A tyrosine on a helix of the target, a DUF1476 domain-containing protein from Alphaproteobacteria, sets its ring among methionine, isoleucine and cysteine side chains, with charged residues close by. The binder modelled against this site is a 113-residue nanobody. All structures and outcomes here are computed predictions, and none has been tested experimentally.

Target sequence: MKHATASSTAPASGIDADPRDNVIAYRNMLAGLWASRLMQIPDDAIQSYVAAVHQADLGEPRCDGVVEKLFGDLNRCGVSISREEVRRKLCEFHSRAIMQTRETD

Starting nanobody: DVQLQASGGGSVQAGGSLRLSCVASQNIESIVLMGWYRQVPGSQRERVALILGGSTNYAGSVEGRFTISRDNAKNSIYLQMNNLKPEDSAVYYCRAFGSDEYWGQGTQVTVSS

Structure prediction before any mutation:
Amino acid sequence: MKHATASSTAPASGIDADPRDNVIAYRNMLAGLWASRLMQIPDDAIQSYVAAVHQADLGEPRCDGVVEKLFGDLNRCGVSISREEVRRKLCEFHSRAIMQTRETD
Amino acid sequence: DVQLQASGGGSVQAGGSLRLSCVASQNIESIVLMGWYRQVPGSQRERVALILGGSTNYAGSVEGRFTISRDNAKNSIYLQMNNLKPEDSAVYYCRAFGSDEYWGQGTQVTVSS
Repeated sequence: MKHATASSTAPASGIDADPRDNVIAYRNMLAGLWASRLMQIPDDAIQSYVAAVHQADLGEPRCDGVVEKLFGDLNRCGVSISREEVRRKLCEFHSRAIMQTRETD
Repeated sequence: DVQLQASGGGSVQAGGSLRLSCVASQNIESIVLMGWYRQVPGSQRERVALILGGSTNYAGSVEGRFTISRDNAKNSIYLQMNNLKPEDSAVYYCRAFGSDEYWGQGTQVTVSS
């Protein structure tokens, strides 16, 4: 086996490293992966879709841009889901992101 | 079920431009992923430009030079290729992914130095 994994991430010095920004980025990644699986987006486009979810988060208050993108994309692909269900999934991903970005004892 | 017809390839000198077209046989409004890939003989197809829902995505090697666009009324997507380089020479394929995966027939782009 040739995998070498390093869990360390170089901290961003002089750049805004707001812990809330890290949580939101991780939440958006989880949401993008979830939606990609439901829409059966091919593997070679999944990272491109995650990037598009991050872009949708810019310019709308809180997570409204992400909700509208996921709702629209999922329904366009025939995955029947309401805005309320998308919001509920985003809350779930947000909670998971908080848990996963915090230090543990 | 969906048929894709690509056209617009040809031969051009380095620094030149070409515009590729891809026409779908059916309505494309519900298709979440459409775009362009390219392939040189002996290599795998590589992503060039995608439309993903309402967003666009480009390979780093073409960003700033290529522009993908969609015209739903004509069931078409386009790739405007500017400042072409010899390494852009390839067969270009359009792709649609919805309930199933569809590929168009390729169109050859040849860029001479």

Numbering runs sequentially along each chain, not by an antibody scheme. At the start, the binder's CDR1 rests on target Met39, Pro42 and Cys77, CDR2 on Ser48 and Tyr49, and CDR3 on Pro42 and Asp44. Each design is made from the best so far, the incumbent.

## Design 1

Ser30Ala/Ile31Trp/Gly53Glu/Arg95Trp alters all three binder loops. Ser30 grazes target Arg76 and Cys77, Ile31 has no steady contact, and Gly53 brushes Asp73 and Arg76. Arg95 lies against target Pro42 and forms a salt bridge with Asp44.

Carrying these mutations, the nanobody probably binds far more weakly, and the start remains the incumbent. No reliable pose emerges. Losing the salt bridge and placing a carboxylate near target Asp73 are both plausible causes.

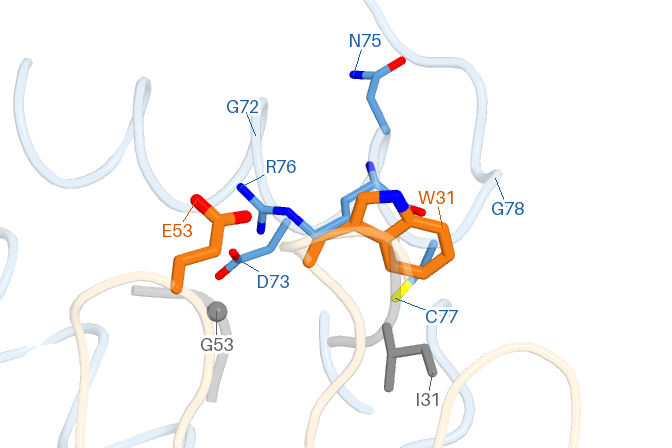
Ile31Trp and Gly53Glu overlaid on the earlier pose, with old side chains gray, new ones orange, and target residues including Asp73, Arg76 and Cys77 blue. Dashes in these pictures mark polar contacts in a single prediction; the text counts only contacts that most of the models share.

## Design 2

Ser30Asn/Gly53Leu/Phe97Ile/Gly98Tyr revisits the lightly engaged Ser30 and Gly53. In CDR3, Phe97 rests on target Pro42, while Gly98 has no regular partner.

Our model estimates that the set boosts binding, making it the incumbent. Leu53 packs against target Met39, Tyr49 and Asp73, with a backbone hydrogen bond to Lys69. Ile97 keeps the Pro42 contact, Asn30 grazes Arg76, and Tyr98 stays unengaged. Filling hydrophobic space beside Tyr49 probably outweighs the packing lost by binder Val32 and Leu33, although no mutation is isolated.

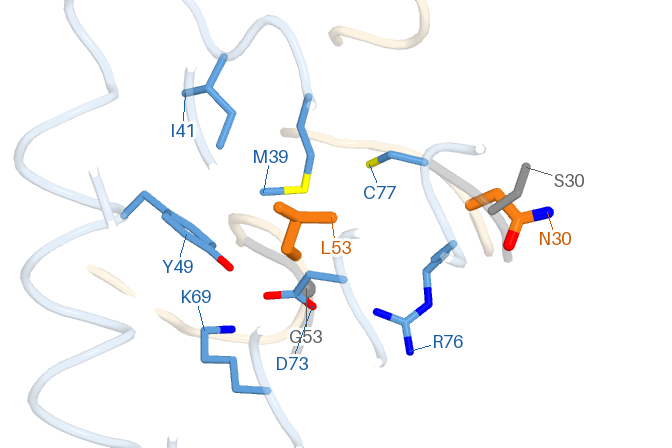
Gly53Leu and Ser30Asn with target Met39, Tyr49, Lys69, Asp73 and Arg76.

## Design 3

Asn57Asp/Ile97Phe changes a CDR2 asparagine that touches and hydrogen-bonds to target Ser48, and restores the ring where Ile97 meets Pro42.

When you put this pair into the binder, predicted affinity rises, and both are carried forward. Asp57 and Phe97 keep their predecessors' contacts, while framework Tyr37 gains a hydrogen bond to target Asp44. A carboxylate may accept serine's hydrogen bond better, and aromatic rings stack well on proline, so either could contribute.

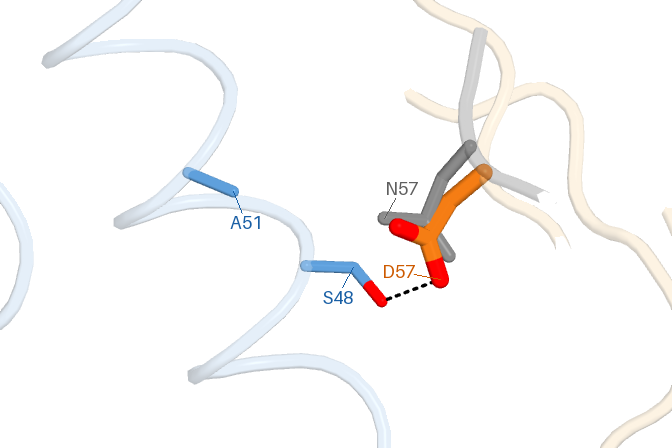
Asn57Asp beside target Ser48 and Ala51.

## Design 4

Leu50Tyr/Leu52Phe/Leu53Tyr makes three CDR2 leucines aromatic. Leu50 skims target Ala45 and Ser48, Leu52 sits on Ser48 and Tyr49, and Leu53 meets Met39, Tyr49 and Asp73.

With these rings, the binder is probably far weaker than the incumbent, which stays. The model cannot place it with confidence. Three enlarged neighbours may overcrowd the surface against the helix, though any one might be tolerated alone.

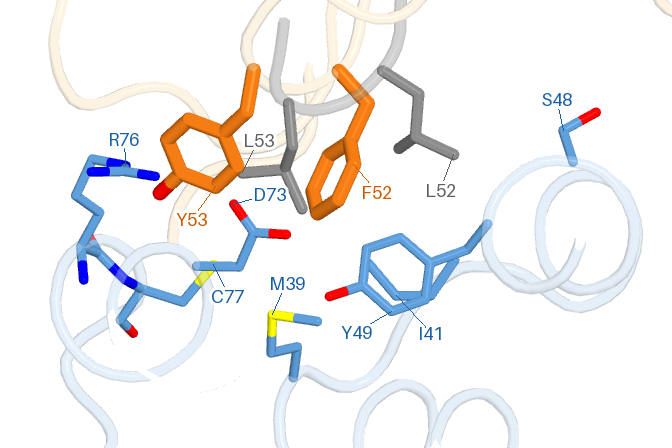
Leu53Tyr and Leu52Phe with target Met39, Ser48, Tyr49 and Asp73.

## Design 5

Ser55Arg/Glu101Asn replaces two peripheral binder residues. Ser55 in CDR2 lightly contacts target Ala52 and Lys69, and Glu101 in CDR3 just reaches Pro42.

The model estimates that binding is greatly diminished, so the pair is dropped. Arg55 leans on target Ala52 but brings its positive charge close to Lys69, suggesting repulsion. Asn101 still grazes Pro42, though its loss of charge could also matter.

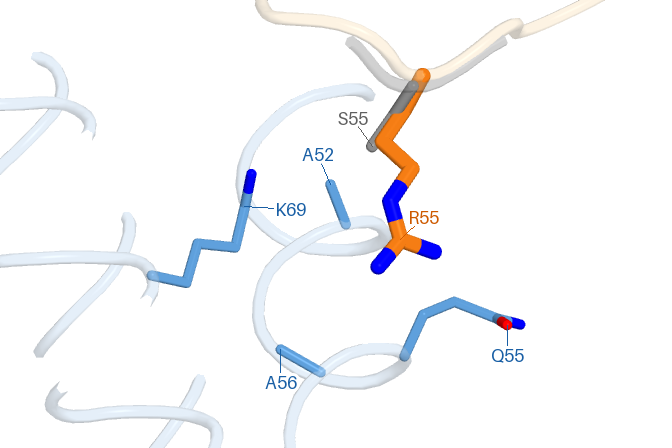
Ser55Arg among target Ala52, Gln55, Ala56 and Lys69.

## Design 6

Leu33Pro/Glu101Leu changes CDR1's Leu33, now only brushing target Pro42 and Ala45, along with Glu101 at the edge of Pro42.

Put these into the binder and predicted affinity falls steeply, leaving the incumbent in place. There is no dependable pose, and such faint original contacts do not explain the loss. Proline may distort the backbone, or Glu101 may help organise CDR3.

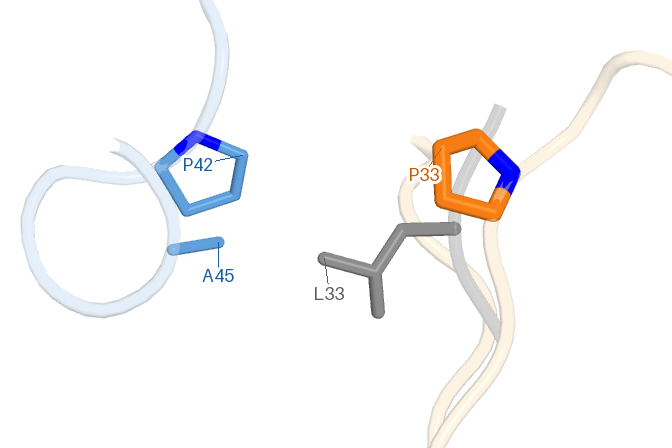
Leu33Pro laid onto the earlier pose beside target Pro42 and Ala45.

## Design 7

Leu53Pro/Asp57Asn/Phe97Leu/Glu101Asp spans CDR2 and CDR3. Leu53 lies against target Met39, Tyr49 and Asp73, Asp57 bonds to Ser48, and Phe97 covers Pro42, which Glu101 skims.

Carrying all four, the binder is probably much weaker, and none is kept. Pro53 retains Tyr49 and Asp73 and makes a backbone hydrogen bond to target Lys69, but loses Met39. Asn57 holds Ser48. Leu97 only grazes target residues 39 to 42, and Asp101 disengages, although binder Leu33 regains Pro42. Looser packing in both mutated loops may contribute.

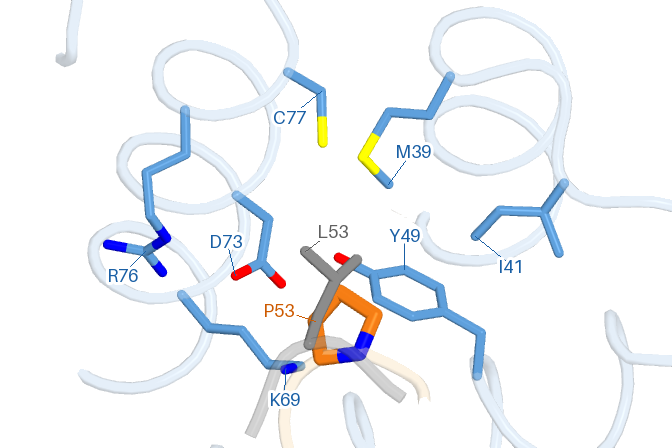
Leu53Pro with target Met39, Tyr49, Lys69 and Asp73.

## Design 8

Leu53Ala/Asp57Asn/Phe97Asn again changes the binder's leucine beside target Tyr49, its aspartate on Ser48 and its ring on Pro42.

Our model estimates that binding is about unchanged, so the incumbent stands. Ala53 still meets Met39, Tyr49 and Asp73, but both asparagines make only glancing contact. Binder Tyr37 loses its hydrogen bond and Arg95 its packing on Pro42. CDR1 may compensate, as Val32 settles on target Ile41 and Cys77, and Leu33 on Pro42.

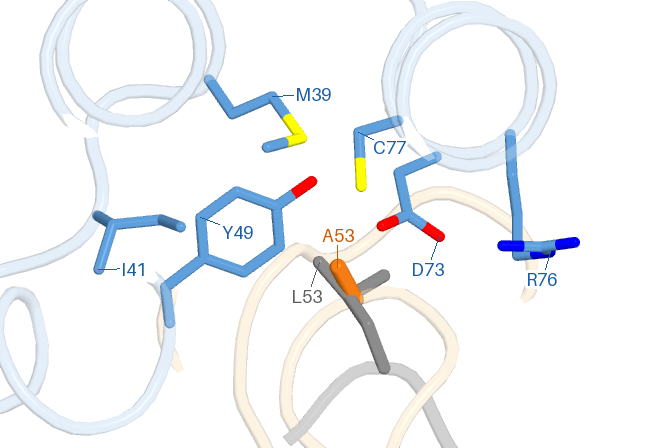
Leu53Ala with target Met39, Ile41, Tyr49 and Asp73.

## Design 9

Asp57Gly/Arg95Lys removes the side chain bonded to target Ser48 and shortens the one that engages Pro42 and Asp44.

With this pair in the binder, expected affinity drops sharply, and the design is set aside. Its pose is uncertain. Lysine keeps the charge but lacks arginine's reach and flat, hydrogen-bonding guanidinium group, while glycine may loosen CDR2. Both polar anchors could be failing together.

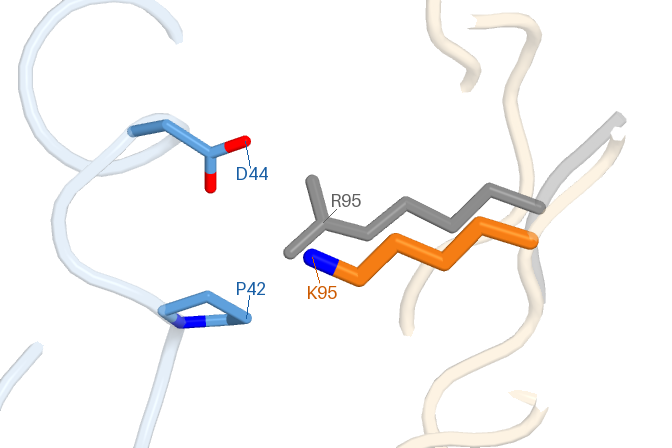
Arg95Lys beside target Pro42 and Asp44.

## Design 10

Asp57Ser/Phe97Leu/Glu101Asp shortens the binder's partner for target Ser48, the ring on Pro42 and the glutamate that brushes that proline.

So modified, the binder is probably weaker than the incumbent, which is retained. Ser57 hydrogen-bonds to Ser48 without packing against it, Leu97 holds Pro42, and Asp101 loses contact. Binder Val32 gains target Cys77. Design 7 shares both CDR3 mutations, which casts suspicion on them without separating their effects.

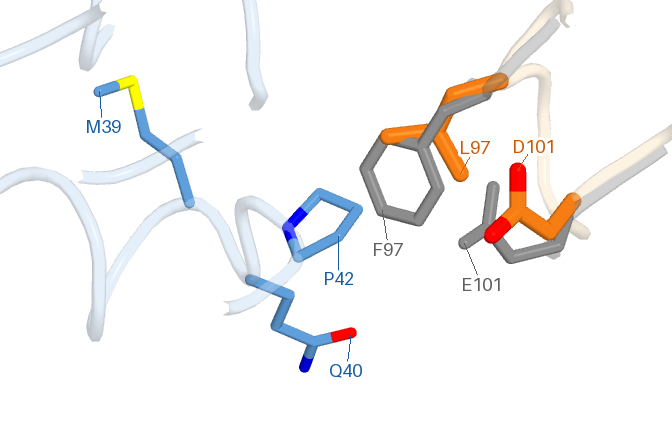
Phe97Leu and Glu101Asp near target Met39, Gln40 and Pro42.

## Design 11

Leu33Arg/Leu50Trp/Leu53Pro/Ser99Asn touches every CDR. Leu33 and Leu50 both skim target Ala45, Leu53 presses on Met39, Tyr49 and Asp73, and Ser99 has no lasting contact.

The model estimates a large loss of binding, and the mutations are discarded. Without a trustworthy pose, the cause is unclear. Arginine and tryptophan may be too bulky near Ala45, and proline constrains CDR2.

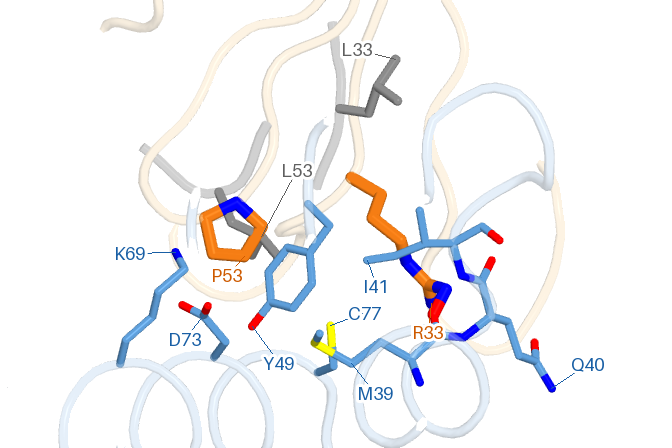
Leu53Pro and Leu33Arg with target Met39, Ile41, Tyr49 and Asp73.

## Design 12

Leu52Pro/Asp57Ser/Ser99Asp replaces the binder's leucine on target Ser48 and Tyr49, its aspartate on Ser48, and an unengaged CDR3 serine.

When these enter the binder, computed affinity falls far below the incumbent's, and they go no further. No convincing complex forms in the model. Ser57 permits a pose in design 10, so suspicion falls on Pro52, which removes a backbone hydrogen-bond donor, or on Asp99's added charge.

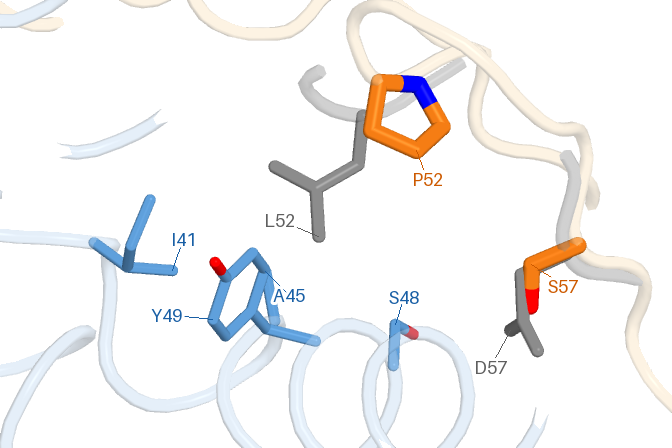
Leu52Pro and Asp57Ser superimposed on the earlier pose near target Ser48 and Tyr49.

## Design 13

Leu53Asp/Ser55Pro/Asp57Gln stays within CDR2. Leu53 contacts target Met39, Tyr49 and Asp73, Ser55 grazes target Ala52 and Lys69, and Asp57 bonds to Ser48.

Bearing this set, the binder is probably far weaker, and the incumbent holds. The pose is unresolved. Burying aspartate in a hydrophobic patch beside target Asp73 is likely to be costly, though the other two mutations may also disturb the loop.

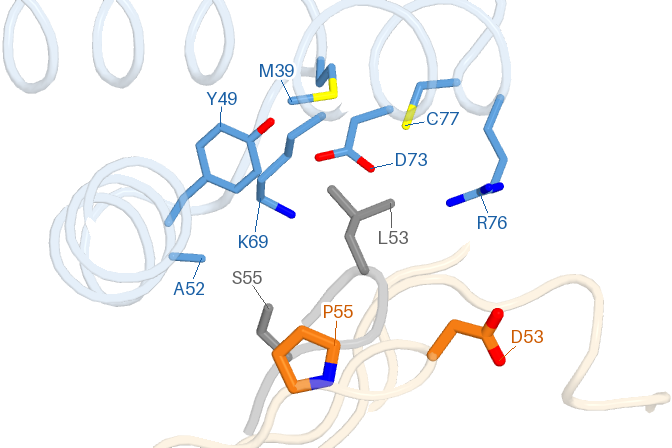
Leu53Asp and Ser55Pro overlaid on the earlier pose with target Tyr49, Ala52, Lys69 and Asp73.

## Design 14

Leu52Ile/Leu53Phe reshapes two binder leucines, the first on target Ser48 and Tyr49, the second on Met39, Tyr49 and Asp73.

Our model estimates that the pair strengthens binding, and it becomes the incumbent. Both positions keep their partners, and Phe53 also reaches target Ile41 and Cys77. Target Arg76 gains a backbone hydrogen bond with binder Glu29 and packing from Val32. The ring plausibly fills the patch more completely. Design 4 also has a ring here, but with a hydroxyl and two enlarged neighbours.

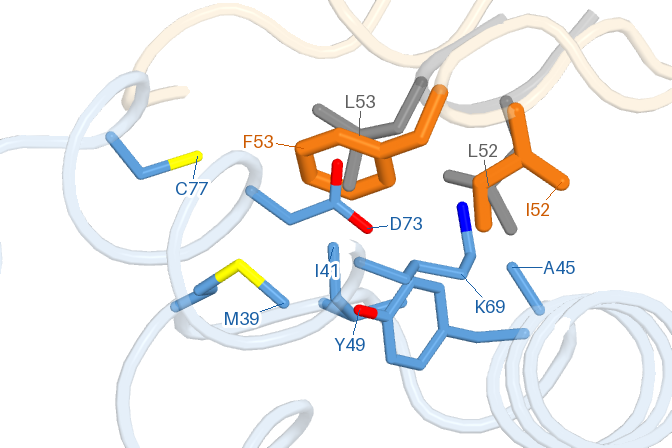
Leu53Phe and Leu52Ile with target Met39, Ile41, Tyr49, Asp73 and Cys77.

## Design 15

Ile31Phe/Thr56Glu/Tyr98Gly makes one change per CDR. Ile31 lightly touches target Arg76, while Thr56 and Tyr98 have no steady partners.

When you add these mutations, predicted affinity rises, and all three are kept. Phe31 makes a backbone hydrogen bond to Arg76, Glu56 brushes target Gln55, and Gly98 remains free. The new bond may reflect better seating of CDR1, but the credit cannot be assigned to one mutation.

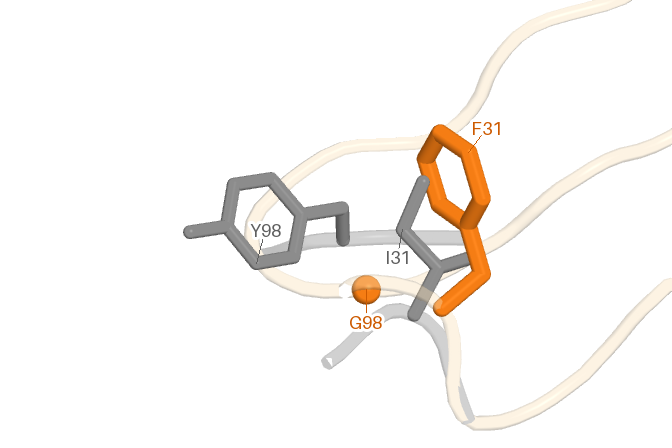
Ile31Phe and Tyr98Gly, with no target residue near enough to be drawn.

## Design 16

Arg95Lys/Glu101Asp preserves both charges in CDR3. Arg95 lies on target Pro42 and pairs with Asp44, while Glu101 grazes Pro42.

Carrying the pair, the binder is probably far weaker than the incumbent, which stays. As in design 9, a Lys95 variant has no reliable pose, whereas Asp101 permits one in designs 7 and 10. This suggests that arginine's shape matters beyond its charge.

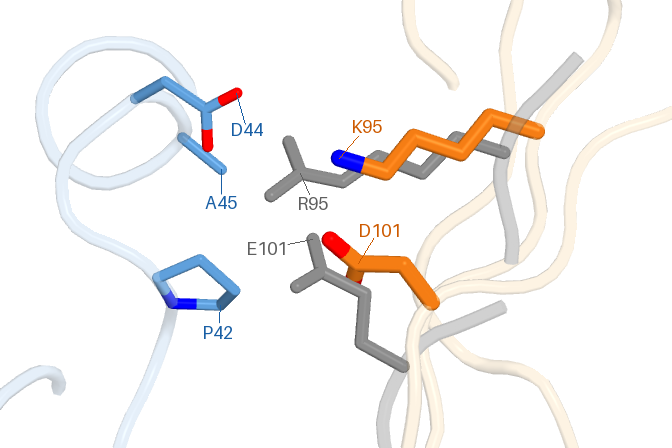
Arg95Lys and Glu101Asp with target Pro42, Asp44 and Ala45.

## What the predictions favor

The best overall is design 15, predicted to bind far better than the start, with a confidently modelled interface. Its net mutations are Ser30Asn/Ile31Phe/Leu52Ile/Gly53Phe/Thr56Glu/Asn57Asp.

Final nanobody: DVQLQASGGGSVQAGGSLRLSCVASQNIENFVLMGWYRQVPGSQRERVALIIFGSEDYAGSVEGRFTISRDNAKNSIYLQMNNLKPEDSAVYYCRAFGSDEYWGQGTQVTVSS

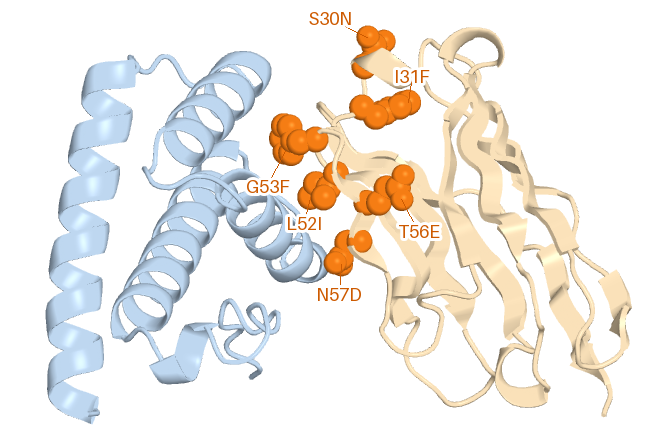
The final complex, with the target pale blue, the binder pale orange and side chains that differ from the start as orange spheres.

The predictions favor a hydrophobic residue at binder position 53, with phenylalanine reaching furthest across target Met39, Ile41, Tyr49, Asp73 and Cys77. Beside it, isoleucine or leucine at 52 suits target Ser48 and Tyr49. They also favor keeping binder Arg95 on target Pro42 and Asp44, supported by framework Tyr37. A hydrogen-bonding Asp57 and an aromatic Phe97 suit target Ser48 and Pro42 respectively, though design 8 suggests both are replaceable. Binder residues 29, 31 and 32 hold target Arg76 through backbone bonds and packing.

Changes to avoid, all inferred from combined mutations, are prolines in CDR1 or CDR2, several bulky rings together in CDR2, an acid at 53 near target Asp73, and a base at 55 near target Lys69. Every design that replaces binder Arg95 or Glu101 is predicted to bind more weakly, so both are best kept, even though Glu101's faint contact does not explain why.